Scientist: The target is the type I-E CRISPR-associated protein Cse2/CasB from Planctomycetia.

Target sequence: MTETVSKSKTRTELFVDRVISRLKTDNGFRAAMTRADHEATAPQAWRFLLELGNVDLEKDWERQAFALVGAAMARERTEGNGTQSLGRALFCCKADPKEADDSVERRLRRILACENRSELIAVLRQTIRFMQRSDKVRLDYEWLLRDILFFNEKTKVRWAQDYYGRHEDEDAKEAE

Starting binder: MDYEAEDEAALEEYLALLSPEDREALQRLIDAYNRGADIDPDNLTRYGGGRPFTREELHRMYDYIAIVRGRARRRRRQ

The predicted pose of the binder on its target:
Amino acid sequence: MTETVSKSKTRTELFVDRVISRLKTDNGFRAAMTRADHEATAPQAWRFLLELGNVDLEKDWERQAFALVGAAMARERTEGNGTQSLGRALFCCKADPKEADDSVERRLRRILACENRSELIAVLRQTIRFMQRSDKVRLDYEWLLRDILFFNEKTKVRWAQDYYGRHEDEDAKEAE
Amino acid sequence: MDYEAEDEAALEEYLALLSPEDREALQRLIDAYNRGADIDPDNLTRYGGGRPFTREELHRMYDYIAIVRGRARRRRRQ
Repeated sequence: MTETVSKSKTRTELFVDRVISRLKTDNGFRAAMTRADHEATAPQAWRFLLELGNVDLEKDWERQAFALVGAAMARERTEGNGTQSLGRALFCCKADPKEADDSVERRLRRILACENRSELIAVLRQTIRFMQRSDKVRLDYEWLLRDILFFNEKTKVRWAQDYYGRHEDEDAKEAE
Repeated sequence: MDYEAEDEAALEEYLALLSPEDREALQRLIDAYNRGADIDPDNLTRYGGGRPFTREELHRMYDYIAIVRGRARRRRRQ
């Protein structure tokens, strides 16, 4: 394979790219999508979920996952996808990286306690808003969307490892 | 940009890279989903004596299903 056709994009990658592109030029899209994760206003975004993500509106967890991520990107007016997993992003919300942070860790524990996608989406709605207040957070929205859609116990383990574990990428950069 | 055409091209690009064996494995997963199997990412089902399905295969199965549903919706509207 050549670099010019080096990767086949997935549905979640295409959705995130389309949201970023549409946010540049369509204020109506942004207005509707910003409110996509609230029950009273969610239907205003449904046509965009169909158009951009081929979303199955009858499948609650799929619809809500795409709506959650799309709304988060719209509120932030995301200009590019980030690089952090959810666990890494939460770690970056700590006031001091070398110290425990009970408030941030409590948010992680709520996430790890979820047993299904519906619970996860409800918890994430508030957690993402919290994280977006930090200037250190660069959330990978495509990765987040994949992790929600295919949520399982291994996903939780990865998030915990990203939060509590050694941060090899930063250690390598810092080692100079 | 025609999003439907882009979706189909992306899936076709992935499928073109698969060996015949891997293509058959993906088709078995798609068929199981269409029969109503509850596909659990932790307990992916093998449908022949092969290797376990990967998470990428699961993602691509859903990509395929989304495309098929989108075509059906568009045909109903015209």

All structures and binding outcomes here are computed, not measured.

The first round is D7N/R73F. Binder D7 forms a salt bridge with target R18, while binder R73 lies against target L50 and hydrogen-bonds to N54. Is it correct to say this variant outperforms the start?

Colleague: Yes, it is predicted to, and it becomes the best design so far. N7 hydrogen-bonds to R18, F73 rests on L50, and the binder's loop gains contacts with target K59 and W61. Phenylalanine plausibly suits a leucine neighbor, but either mutation could be responsible.

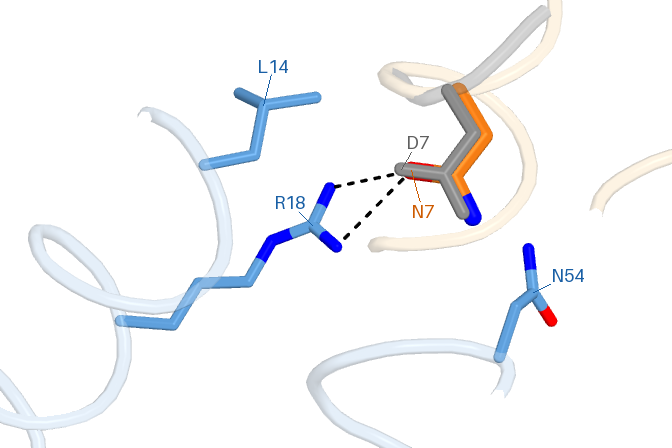
D7N near target L14, R18 and N54, with the old side chain gray, the new one orange and target residues blue. In every panel, a dashed line is a polar contact in that particular model; a bond that most other predictions lack is treated as absent in the text.

Scientist: Y3 nestles against target R18, E51 and L52. Quick question: does Y3E improve binding?

Colleague: No, predicted binding is far worse, with no reliable placement of the binder. Glutamate probably cannot replace the ring's packing and may repel E51.

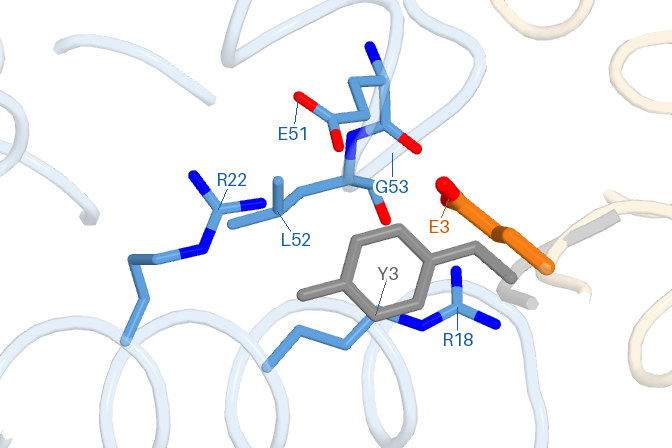
Y3E, overlaid on the earlier pose, near target R18, E51 and L52.

Scientist: E13 hydrogen-bonds to target S8, and R60 to S8 and K9. Is the binder improved by E13V/R60A?

Colleague: It appears not; modelled binding worsens sharply and the pose is uncertain. Neither new side chain can hydrogen-bond to that target loop, though their effects cannot be separated.

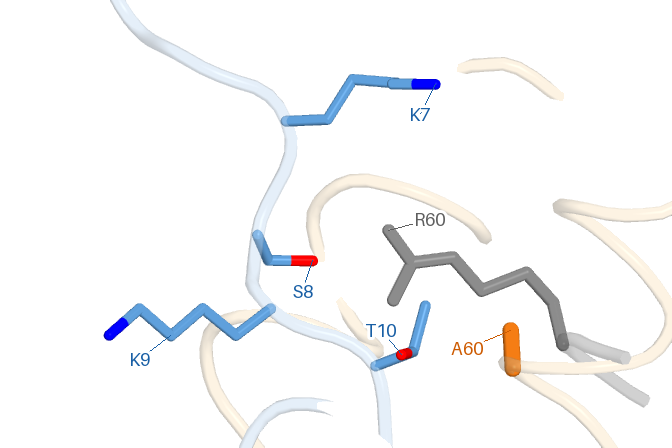
R60A, overlaid on the earlier pose, near target S8, K9 and T10.

Scientist: N7 bonds to target R18, A10's backbone to S8, D40 to R117, and R55 to D147 and F150. Would you expect N7Q/A10V/D40P/R55Q to help engagement?

Colleague: No, it should hinder it badly, and no dependable pose emerges. Losing the salt bridges from D40 and R55 may contribute, but four mutations obscure the cause.

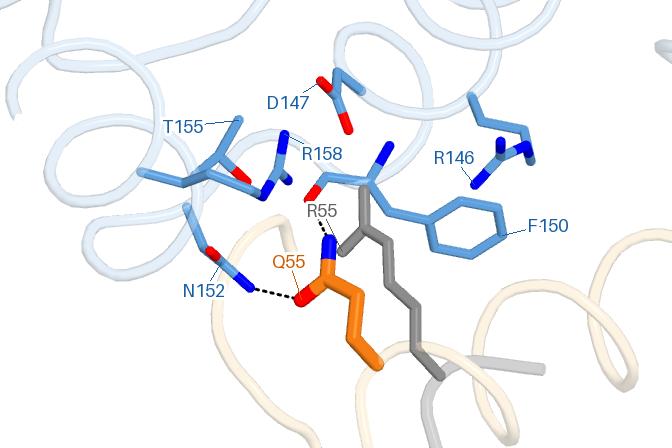
R55Q near target D147, F150 and R158.

Scientist: H59 sits against target R146 and F150. Is binding lower or higher after H59F?

Colleague: Neither; the prediction is essentially the same, so H59 stays. Phenylalanine touches the same residues, suggesting that either ring serves.

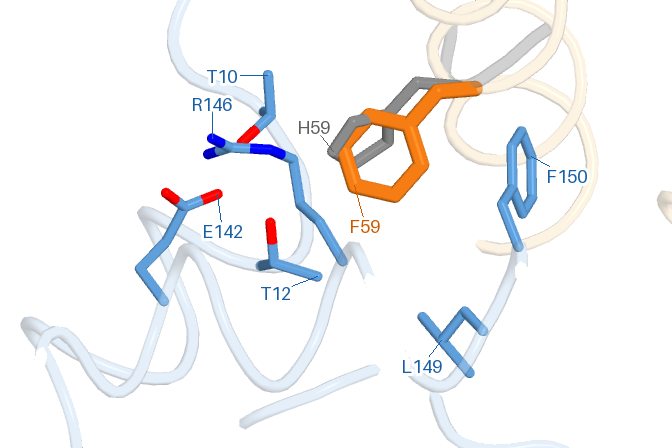
H59F near target R146 and F150.

Scientist: Next is H59W/R60Q/F73I/R74T. H59 touches target R146 and F150, R60 bonds to S8 and K9, F73 meets L50, and R74 grazes N54. Does this outperform the best design so far?

Colleague: No, it is predicted to underperform. W59 shifts to L149 and F150, and I73 keeps L50, but Q60 and T74 make no lasting contact. Losing the arginines may be the cost.

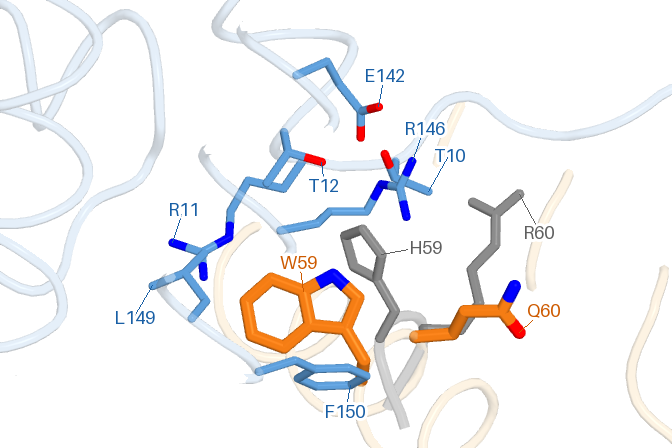
H59W and R60Q near target T10, R146, L149 and F150.

Scientist: R74 only brushes target N54. Does R74V alone make it bind better?

Colleague: No, computed binding is far worse. V74 has no stable contact, and binder R55, L58 and R60 each lose one. So faint an original contact hardly explains the drop.

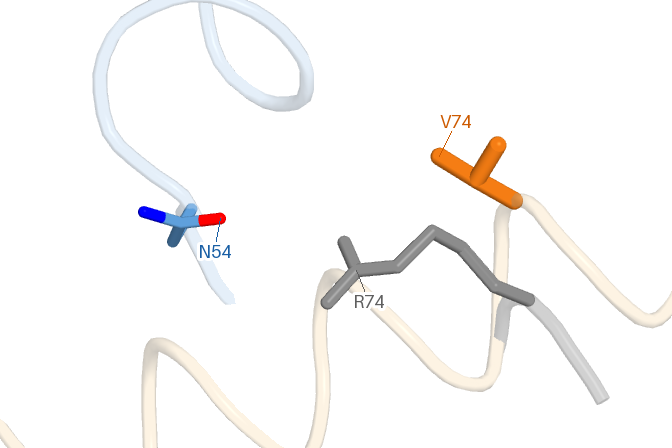
R74V near target N54.

Scientist: R55 pairs with target D147 and bonds to F150's backbone, but lies near positively charged R158. Is R55Y an improvement?

Colleague: It appears so in the predictions, making this the best design so far. Y55 hydrogen-bonds to D147, and binder I67 gains contact with target N54. Tyrosine may keep a polar link while avoiding repulsion from R158.

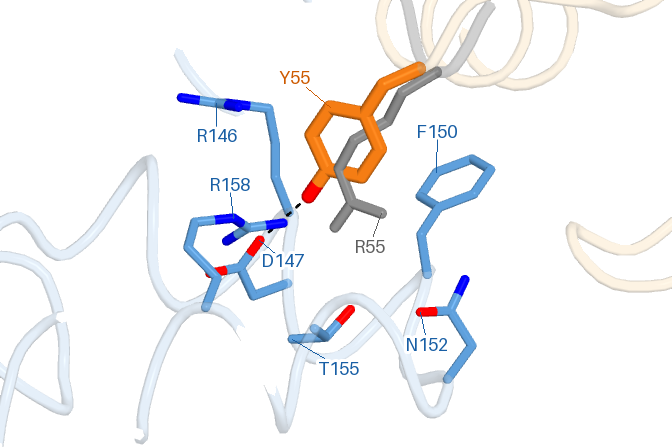
R55Y near target D147, F150 and R158.

Scientist: Y3 lies against target R18, E51 and L52, and R69 forms salt bridges with target D56 and E62. Should Y3Q/R69H help?

Colleague: No, it should greatly hinder engagement, and the pose becomes unreliable. Losing either the ring or the positive charge could explain that.

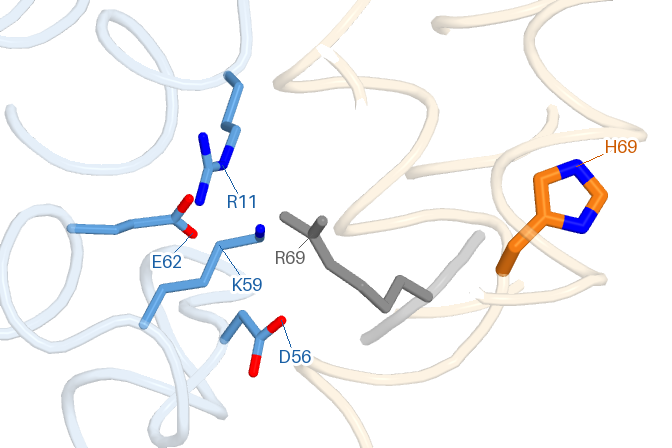
R69H, overlaid on the earlier pose, near target D56, K59 and E62.

Scientist: E6 forms a salt bridge with target R18. Is binding lower or higher after E6Q?

Colleague: Much lower, as predicted. Q6 hydrogen-bonds to R18 and touches L14, while binder I67 loses target N54. The charge pairing may matter in this design.

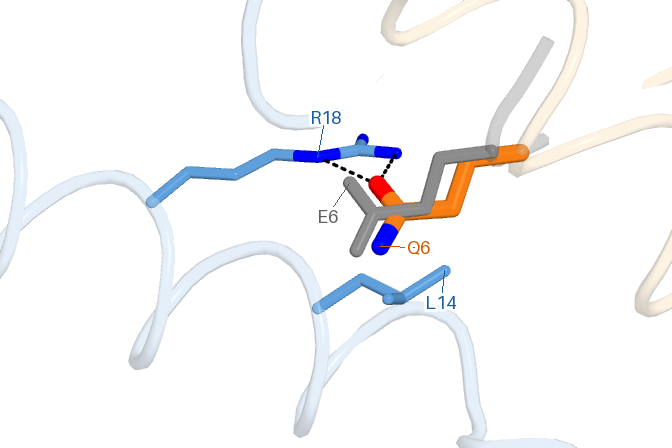
E6Q near target L14 and R18.

Scientist: Now A10L/T45D/L58A/G70A. A10 skims target S8, K9 and L14, T45 has no regular partner, L58 contacts F150, and G70 skims L50 and N54. Is it correct that this outperforms the best design so far?

Colleague: Yes, in the predictions, and it takes over that role. L10 fits against target K9 and T10, A70 meets N54, A58 retains F150, and D45 makes no steady contact. Binder N7 also gains a hydrogen bond to N54. Filling gaps at 10 and 70 may help, but no mutation is isolated.

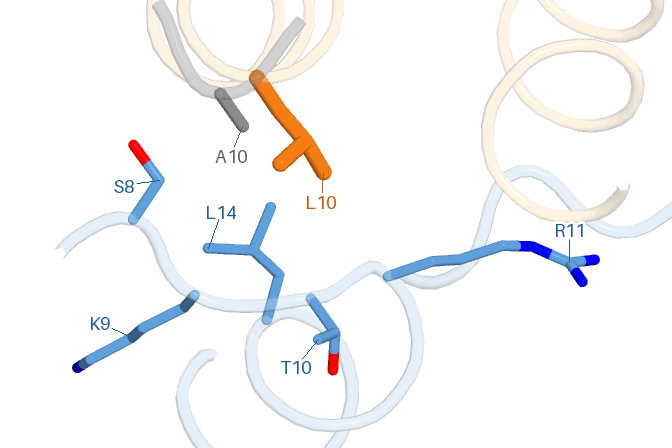
A10L near target K9, T10 and L14.

Scientist: D42 pairs with target R117, and A66 rests on R11. Does D42M/A66H improve binding?

Colleague: No, predicted binding falls steeply. M42 touches R117, F150 and F151, and H66 adds hydrogen bonds to target N54 and E62. However, D42's salt bridge goes, as do bonds from binder N7 and E13. The new contacts apparently don't compensate.

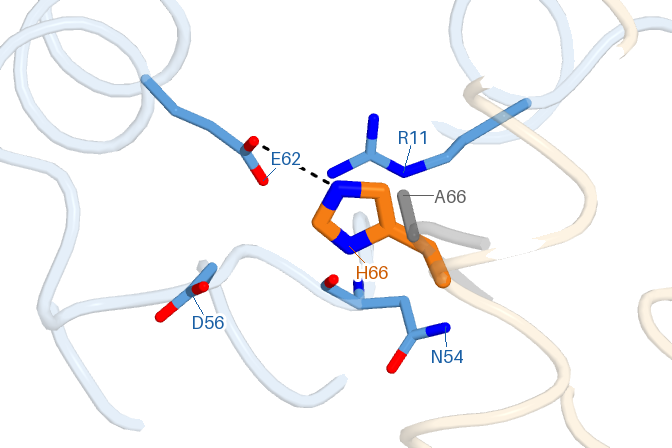
A66H near target R11, N54, D56 and E62.

Scientist: N7 bonds to target R18 and N54, I39's backbone to K59, D40 to K59 and W61, and D63 to R11's backbone. Is the binder improved by N7Y/I39Y/D40G/D63A?

Colleague: It appears not; modelled binding is far worse, without a trustworthy pose. Several polar anchors change together, so none can be singled out.

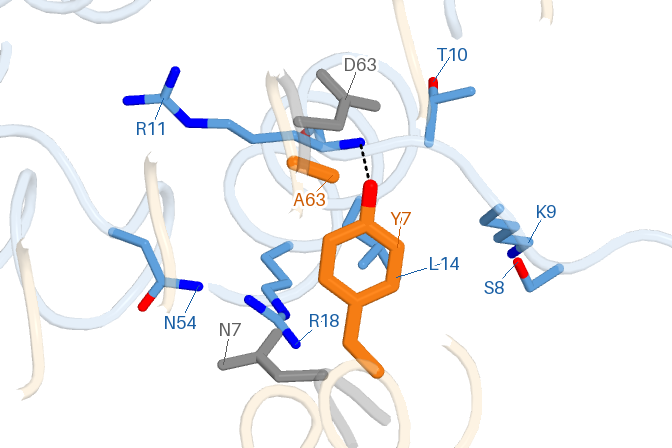
N7Y and D63A near target R11, R18 and N54.

Scientist: I39's backbone bonds to target K59, D42 pairs with R117, L44 contacts F150, and A70 contacts N54. Would you expect I39V/D42G/L44M/A70F to help?

Colleague: No, it should hinder engagement severely. F70 reaches L50 and N54, but V39 and G42 barely reach the target, and M44 loses F150. The loop's grip probably loosens.

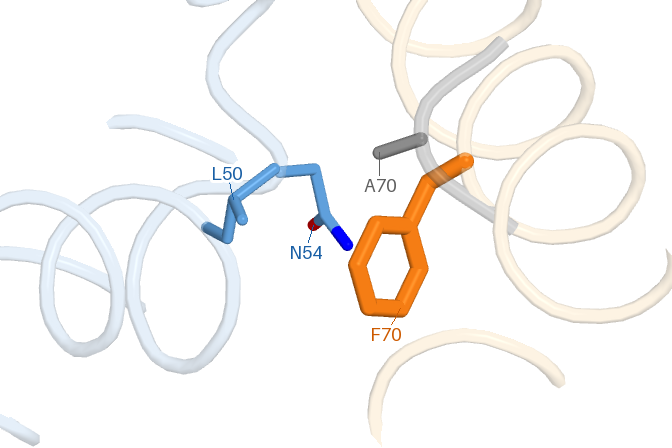
A70F near target L50 and N54.

Scientist: P41 sits against target W61, L149 and F150, and A70 against N54. Is binding lower or higher after P41V/A70L?

Colleague: Far lower, by prediction. V41 loses L149, and L70 adds L50 while binder I67 loses N54. Proline may shape the loop, or leucine may crowd its neighbors.

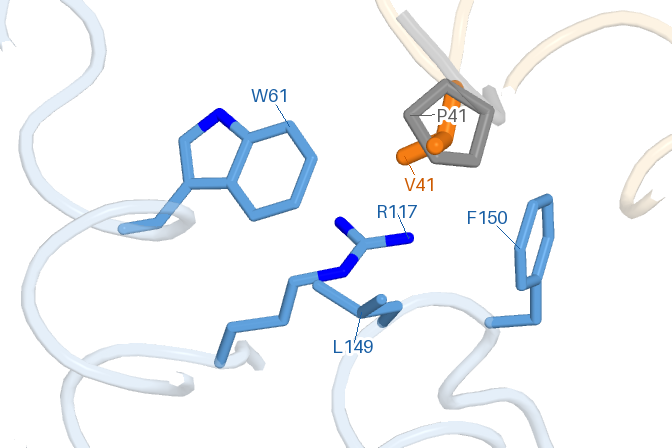
P41V near target W61, L149 and F150.

Scientist: E13 hydrogen-bonds to target S6 and S8, while Y55 bonds to R146 and touches F150. Does E13L/Y55H outperform the best design so far?

Colleague: No, predicted performance is on par, so it isn't kept. L13 still touches S8, and H55 touches F150. The lost hydrogen bonds seem dispensable, unless the mutations offset each other.

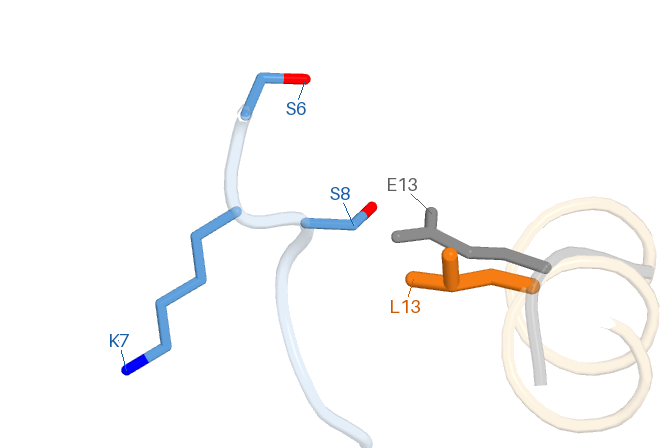
E13L near target S6, K7 and S8.

Scientist: R69 pairs with target D56 and E62, close to K59. Does R69F make it bind better?

Colleague: No, computed binding is far worse, with no convincing pose. As with the variant carrying histidine here, the acidic pair probably misses its positive partner.

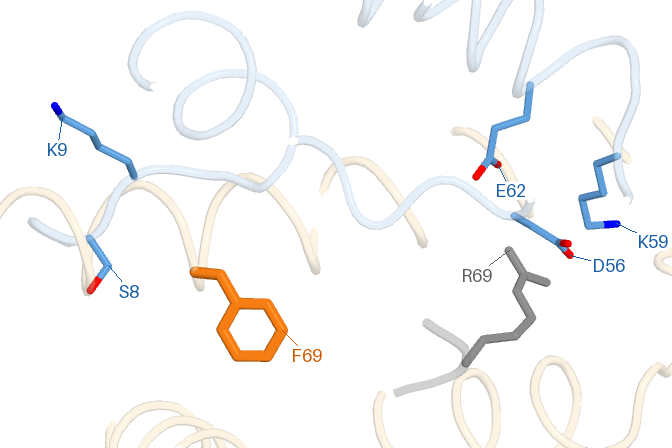
R69F, overlaid on the earlier pose, near target D56, K59 and E62.

Scientist: E6 still pairs with target R18. Is the current binder improved by E6Q?

Colleague: It appears not; the prediction hardly changes, and E6 stays. Q6 hydrogen-bonds to R18. Since this mutation was so costly earlier, contacts gained since may have made the salt bridge less necessary.

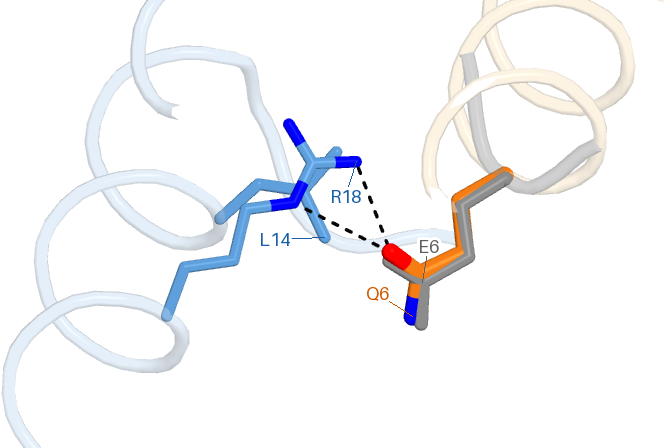
E6Q near target L14 and R18.

Scientist: Which design is best overall?

Colleague: The one carrying D7N/A10L/T45D/R55Y/L58A/G70A/R73F. It has a confidently modelled interface and is predicted to bind far better than the start.

Final binder: MDYEAENEALLEEYLALLSPEDREALQRLIDAYNRGADIDPDNLDRYGGGRPFTYEEAHRMYDYIAIVRARAFRRRRQ

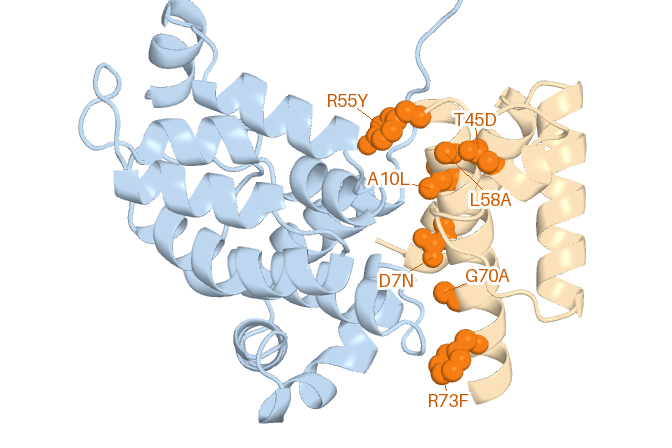
The final complex, with the target pale blue, the binder pale orange and side chains that differ from the start as orange spheres.

Scientist: What does this target want from a binder?

Colleague: The predictions favor an aromatic ring at binder position 3 against target R18, E51 and L52, and arginine at 69 facing target D56 and E62. They also favor tyrosine over arginine at 55, rings at 55 and 59 beside target F150, and polar partners for target R18 at 6 and 7, with glutamate safer at 6.

Evidence from combined mutations is less certain. It favors leucine at 10, phenylalanine at 73, arginine at 60, and a loop keeping D40, P41 and D42 against target K59, W61, R117 and F150.

The predictions argue against removing Y3's ring or R69's charge, against replacing R74 despite its modest contact, and, more tentatively, against bulky side chains at 66 and 70.